Researcher: How does a nanobody grip a helical surface where glutamates, basic residues and hydrophobic side chains lie close together, each needing a different partner? The target is a DUF309 domain-containing protein from Jeotgalibacillus.

Target: MAVVHYPDAYVQFLVHFHGDRDYFECHEILEEYWKEHTDREKNSVWVGLIQLAVALYHHRRRNNKGAATMIRQSKQKITSFSPECEELALDSKDLIKLISEIEGAILTGSPYQSVVLPLTDSALIKVCKNECRRSGYTWGNDSNLSDPELIDRHKLRDRSEVISMRNQALLNRSKLNGGPERHE

Starting nanobody: QVQLVESGGGVVQAGGSLRLSCAASGSSSSLPLMAWYRQAPGNVRRLVAAIRRSGRRKNYEDSVRGRFTISRDNAENTVSLQMNSLKPEDTAIYYCNVGSFDMDTGEFYDSWGQGTQVTVSS

Predicted starting complex, target first:
């Protein structure tokens, strides 16, 4: 199938952005791509898209301070890299308008709303919609606000941290009784 | 600031195995993206394998797929690379890397270990 000139990471970003609204996954996908393909250049369209996803993640969680910082930085990047947005089939003027609307909602304390990015390539949209269907998503669905794996993913790593704190307590008891040494 | 310490490198015969380990300190939170890179003499540093925080999504360079396995332990903030069926072309300095974007602070960072030498003799 011919997604003829878009990176697979970009297609997967779009699928998660519009399909399951997993903005945490969106940022991880693009960060991995950015690290491998862009010499880690922070001034790039990829960073702008990462910041957009992170802003929406925080707005949905009602972290308006974090969301405000991220959306402002995203706006600056998207504005500065408008030609690169167009190469990714994003209407840069409509995207900047959309980002400004998101920024306004964050600053006024308005609730999160799911958005659709202004894509201009119907073949790309078709590929992304097909991938959504294969994954059990519907393109453009609202966020599932009752799914803690989606809304609070970084807090769910707290279960891992609780297990780690328990294990550390057991290790500390072992040290009092001559337990094994491990890395610091 | 996150500090990364690699271990497990060494000299091994072709066809052998090594397990690299990287421990992250200076953070009590699980880290977002953890990765192994390698740099052969005269070449640029290249991605070998990466693993996301959930552990479900793994990415491998084509030349190591099926031979190397990346894994992580979020409770210990460690990432490991099991390297089987080693070839002389796997000879390189292997570097541990941890994610460059912090979702909570919005800051970019880039943390690297000092590197561990892997030498595969024929």
């Amino acid at each position: 199938m011919a997604v003829v000139h878009y990176p697979d990471a970009y297609v997967q970003f779009l699928v998660h952005f519009h399909g399951d609204r997993d903005y945490f996954e969106c940022h991880e996908i693009l960060e991995e791509y950015w690290k491998e393909h862009t010499d880690r250049e922070k001034n790039s369209v990829w960073v702008g898209l990462i910041q957009l996803a992170v802003a929406l993640y925080h707005h949905r969680r009602r972290n308006n301070k974090g969301a405000a910082t991220m959306i402002r930085q995203s706006k600056q990047k998207i504005t500065s890299f408008s030609p690169e947005c167009e190469e990714l089939a994003l209407d840069s003027k409509d995207l900047i308008k959309l980002i400004s609307e998101i920024e306004g909602a964050i600053l006024t304390g308005s609730p999160y709303q799911s958005v659709v990015l202004p894509l201009t390539d119907s073949a790309l949209i078709k590929v992304c919609k097909n991938e959504c269907r294969r994954s059990g998503y519907t393109w453009g669905n609202d966020s599932n606000l009752s799914d803690p794996e989606l809304i609070d993913r970084h807090k769910l790593r707290d279960r891992s941290e609780v297990i780690s704190m328990r294990n550390q307590a057991l290790l500390n008891r072992s040290k009092l009784n001559g337990g094994p040494e491990r890395h610091e | 600031q996150v500090q990364l310490v690699e271990s497990g490198g060494g000299v091994v015969q072709a066809g052998g195995s090594l397990r690299l380990s990287c421990a992250a300190s200076g953070s009590s939170s699980s880290l977002p993206l953890m990765a192994w890179y390698r740099q052969a003499p005269g070449n640029v540093r290249r991605l070998v394998a990466a693993i996301r925080r959930s552990g479900r999504r793994k990415n491998y360079e084509d030349s190591v797929r099926g031979r190397f396995t990346i894994s992580r332990d979020n409770a210990e903030n460690t990432v490991s690379l099991q390297m089987n069926s080693l070839k002389p072309e796997d000879t390189a300095i292997y570097y541990c890397n941890v994610g460059s974007f912090d979702m909570d602070t919005g800051e970019f960072y880039d943390s690297w270990g000092q590197g561990t030498q892997v030498t595969v003799s024929s």

Modeller: It has to cover nonpolar surface while satisfying any charges it buries. Every structure and outcome here is computed, and none is measured. Numbering runs sequentially along each chain, without an antibody scheme. Each candidate mutates the incumbent, the best binder so far.

Researcher: Binder P32, in CDR1, has no steady target contact. What does P32S do?

Modeller: Predicted affinity rises, and the mutation stays. The pose shifts and serine rests against target E28, perhaps because removing proline frees the loop.

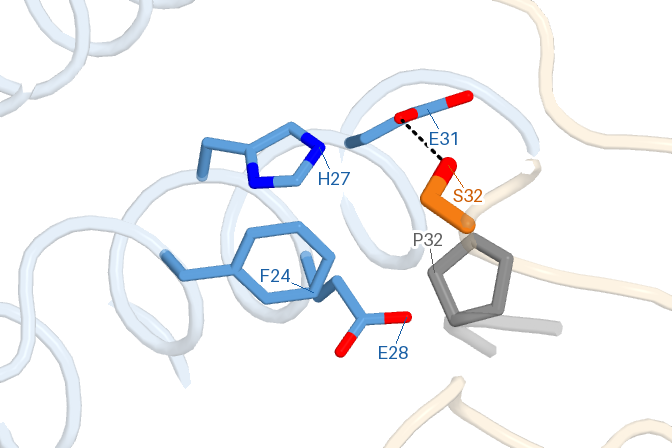
P32S near target F24, H27, E28 and E31, with the old side chain gray, the new one orange and target residues blue. Dashes in these pictures mark polar contacts in a single prediction; the text follows the consensus of the predictions, so the two can differ.

Researcher: In CDR3, M103 touches target F24, H27, V54, Y57 and H154, and its backbone hydrogen-bonds to H58. What about M103Y?

Modeller: This candidate is predicted to bind more tightly and becomes the incumbent. Tyrosine keeps those contacts, packs against H58 and hydrogen-bonds to H27. A ring with a polar tip probably suits this histidine-rich pocket.

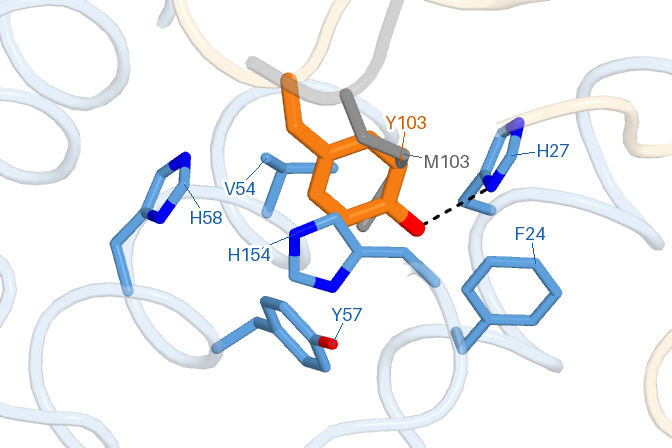
M103Y among target F24, H27, V54, Y57, H58 and H154.

Researcher: CDR2's R52 forms salt bridges with target E25 and E32 and lies against E28 and I29. How does R52Y fare?

Modeller: Predicted affinity falls sharply, so arginine stays. No reliable pose emerges, but losing a positive charge among these glutamates is the likely cause.

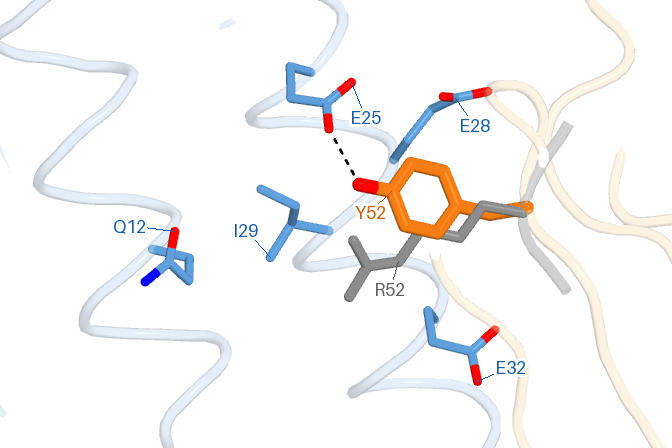
R52Y with target E25, E28, I29 and E32.

Researcher: Neighbouring R53 touches target F24, hydrogen-bonds to L156's backbone, and bonds to E28 through its own backbone. And R53S?

Modeller: It is computed to be favorable and is kept. Serine bonds to E28 through both backbone and hydroxyl, which may explain the gain. Binder S30 also acquires a hydrogen bond to target H154's backbone.

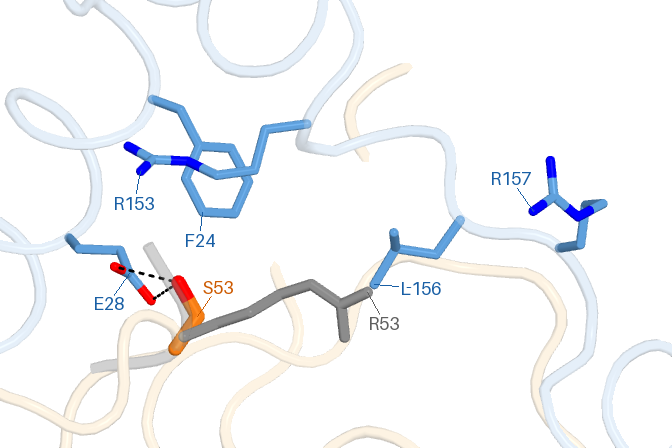
R53S with target F24, E28, L156 and R157.

Researcher: S53V replaces that E28 partner, while F101L changes a CDR3 ring touching target H27, I50, V54 and M70. What happens together?

Modeller: The pair is predicted to bind more weakly and is dropped. Valine touches F24 and E28 but lacks the hydroxyl bond, while leucine retains only V54 and M70. Either loss could matter.

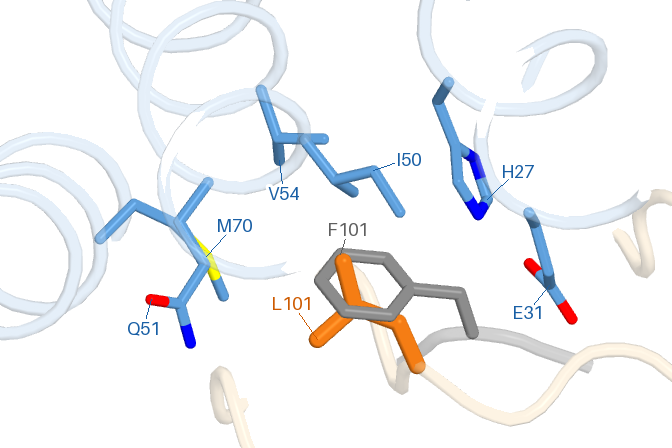
F101L with target H27, I50, V54 and M70.

Researcher: What about S53A alone, at the serine bonded to target E28?

Modeller: Predicted affinity falls, leaving the incumbent unchanged. In a shifted pose, alanine touches target F24 and keeps only the backbone bond to E28. That suggests serine offers more than small size.

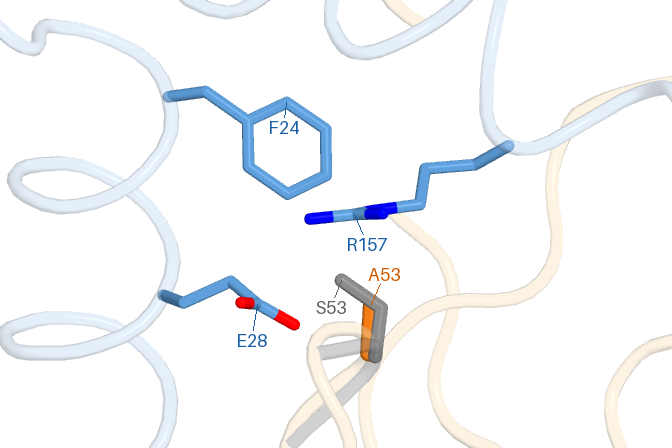
S53A near target F24, E28 and R157, with the old binder laid onto the new pose.

Researcher: Binder S32 now hydrogen-bonds to target E28, and CDR2's N59 grazes target E32. How do S32K and N59Y do?

Modeller: Together they are computed to be strongly unfavorable, and neither stays. The pose shifts, lysine finds no steady partner, and tyrosine only brushes target E32 and E36. Nearby acids do not guarantee a salt bridge, though the two mutations' effects cannot be separated.

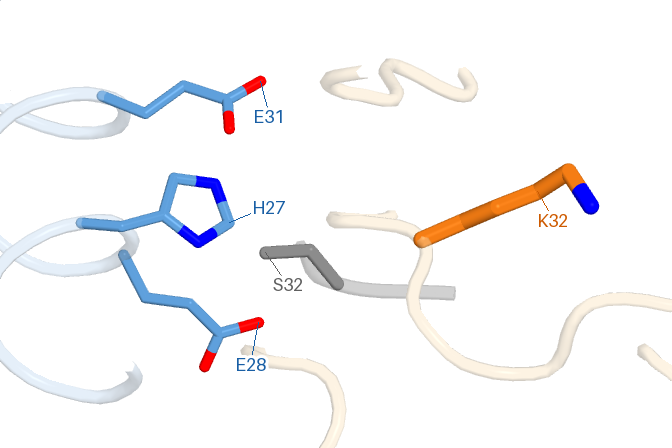
S32K with target H27, E28 and E31.

Researcher: In CDR1, S30 bonds to target H154's backbone and L33 leans on target E32. What follows from S30N with L33T?

Modeller: This candidate is predicted to bind more weakly, so the incumbent stands. Asparagine bonds to target L156's backbone instead, and threonine to target E28. The new bonds may not repay the lost bond and leucine packing.

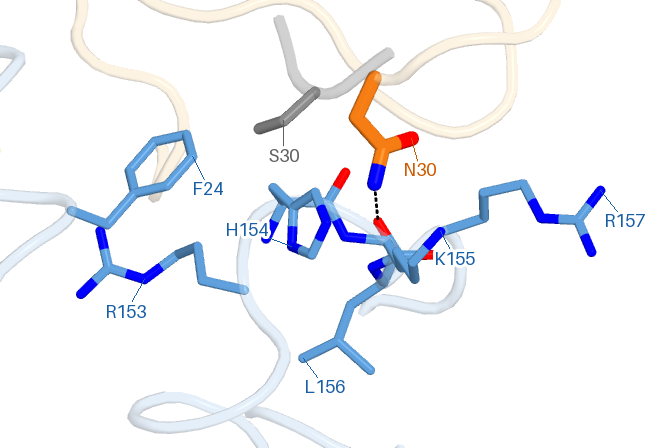
S30N with target F24, R153, H154 and L156.

Researcher: CDR3's G99 lightly contacts target E31 and K35. What does G99H give?

Modeller: A large fall in predicted affinity, so glycine remains. Histidine hydrogen-bonds to both and touches target W34, but the pose moves, bringing binder R72 near target R157. The added bulk may force a poorer overall fit.

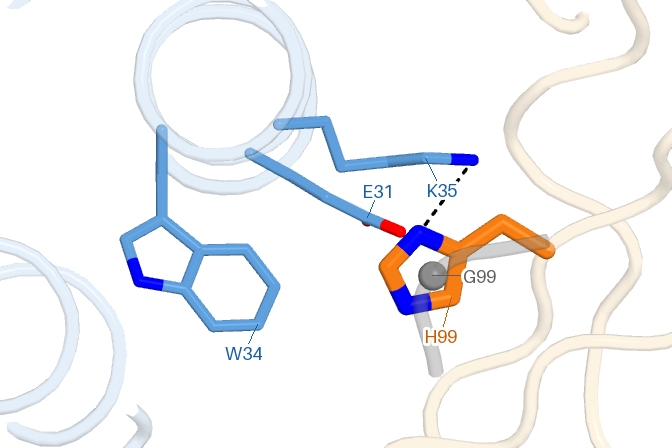
G99H with target E31, W34 and K35.

Researcher: Suppose S53R accompanies Y103L, replacing the serine on target E28 and the tyrosine in the histidine-rich pocket?

Modeller: The combination is predicted to bind much more weakly and is discarded. Arginine regains target L156 but lacks the side-chain bond to E28. Leucine loses the hydrogen bond to target H27 and packing against Y57 and H58. Both changes plausibly contribute.

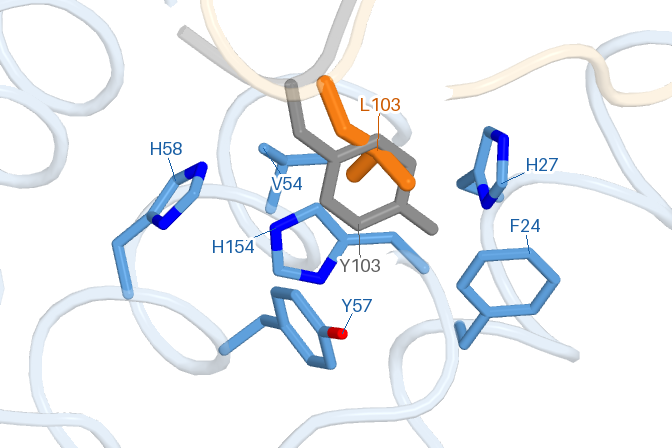
Y103L with target F24, H27, V54, Y57, H58 and H154.

Researcher: And S53L, at that same partner of target E28?

Modeller: It is computed to be unfavorable, and serine stays. Leucine reaches target F24 and R153 but bonds to E28 only through its backbone. Arginine, valine and alanine share that limitation, pointing to the hydroxyl as serine's advantage.

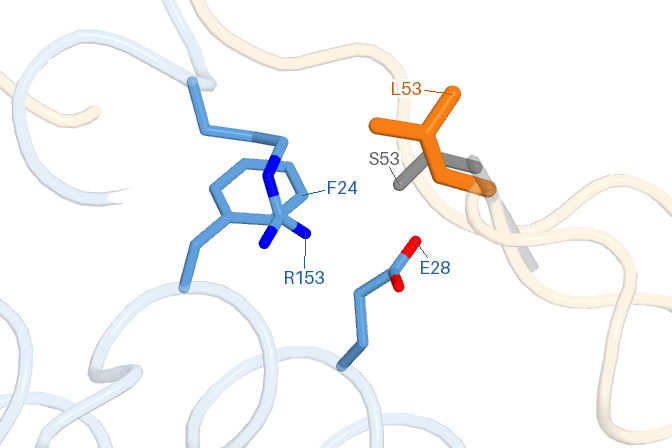
S53L with target F24, E28 and R153.

Researcher: How does Y103L fare alone, replacing the tyrosine bonded to target H27?

Modeller: Predicted affinity falls, though less than with S53R included, and tyrosine is retained. Leucine again misses the H27 bond and the packing against target Y57 and H58, so hydrophobicity alone seems insufficient to match tyrosine.

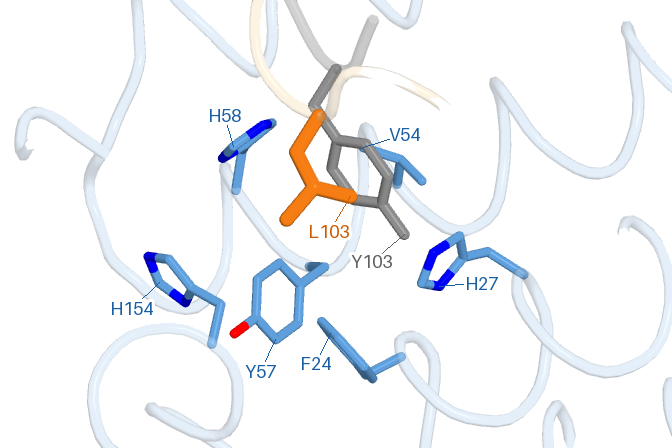
Y103L among target F24, H27, V54, Y57, H58 and H154.

Researcher: CDR3's D110 forms salt bridges with target K35 and R40. What about D110I?

Modeller: That mutation is computed to be highly unfavorable and is rejected. The pose shifts and isoleucine settles against target W34, apparently a poor exchange for two charge pairs.

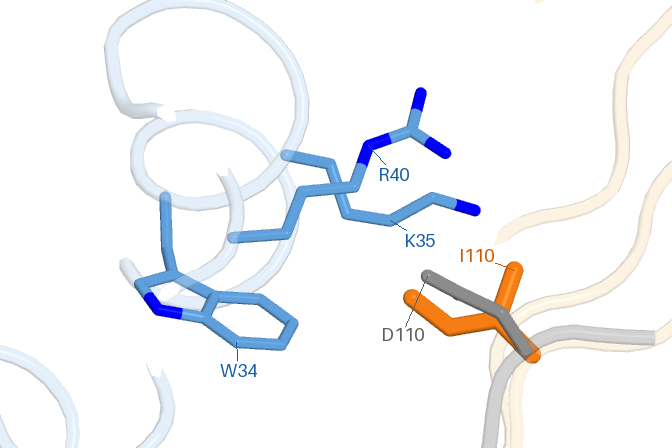
D110I with target W34, K35 and R40.

Researcher: CDR1's L31 has no steady target contact, and CDR3's S100 skims target E31. What do L31I and S100G do?

Modeller: Predicted affinity rises, and both carry forward. Isoleucine still lacks a partner and glycine still only skims E31, so the contacts do not explain the gain.

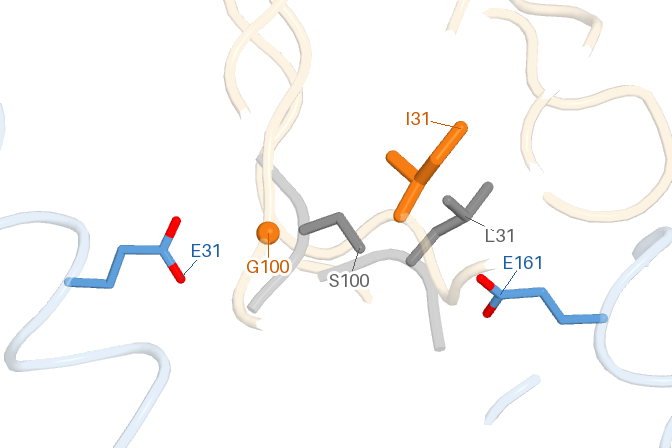
S100G and L31I with target E31 and E161.

Researcher: Neither S28 in CDR1 nor Y109 in CDR3 steadily touches the target. What about S28T with Y109L?

Modeller: This candidate is predicted to bind more tightly and becomes the incumbent. Threonine makes no steady contact, and leucine just brushes target E31. Elsewhere, binder N97 hydrogen-bonds to target K35, binder G100's backbone bonds to E31, and binder F108 meets target K42. The benefit may be indirect, and neither mutation can be credited alone.

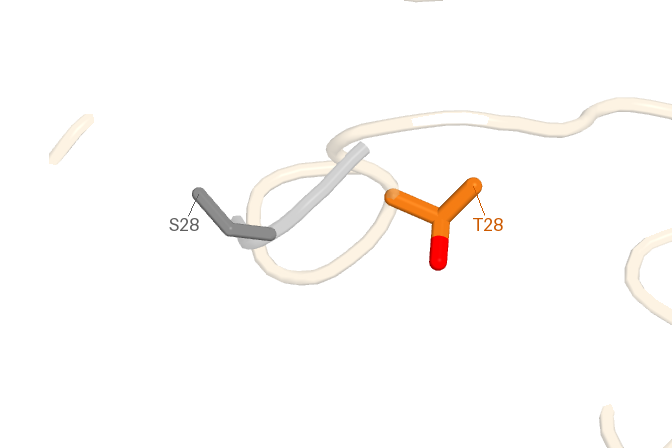
S28T, with the old binder laid onto the new pose and no target residue close enough to draw.

Researcher: Which design comes out best overall?

Modeller: The one carrying S28T, L31I, P32S, R53S, S100G, M103Y and Y109L. It is predicted to bind far more tightly than the starting nanobody, with a confidently modelled interface.

Final nanobody: QVQLVESGGGVVQAGGSLRLSCAASGSTSSISLMAWYRQAPGNVRRLVAAIRSSGRRKNYEDSVRGRFTISRDNAENTVSLQMNSLKPEDTAIYYCNVGGFDYDTGEFLDSWGQGTQVTVSS

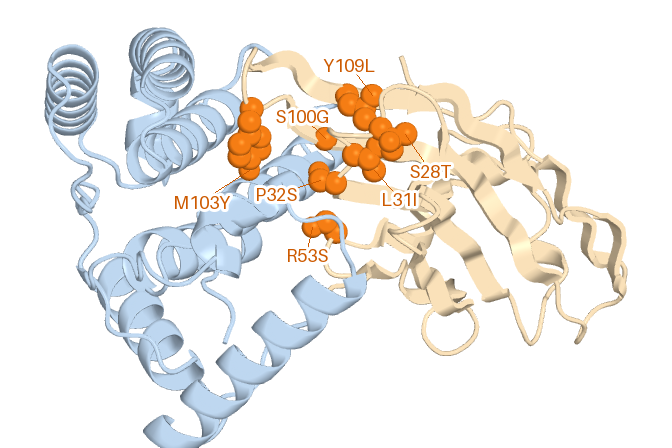
The final complex, with the target pale blue, the binder pale orange and side chains that differ from the start as orange spheres.

Researcher: What does this target want from a binder?

Modeller: The predictions favor aromatic packing from CDR3: Y103 in the histidine-rich pocket, F101 against target I50, V54 and M70, and F108 against target W34 and V47. Only position 103 among these is tested in isolation. They favor matched charges, with binder R52 facing target E25 and E32, and binder D110 facing target R40. Beside target E28, they favor serines at binder positions 32 and 53, the latter supplying a hydroxyl bond. They argue against trading those salt bridges or that hydroxyl for hydrophobic contact, putting leucine at 103, or crowding position 99 with histidine, even when new contacts appear.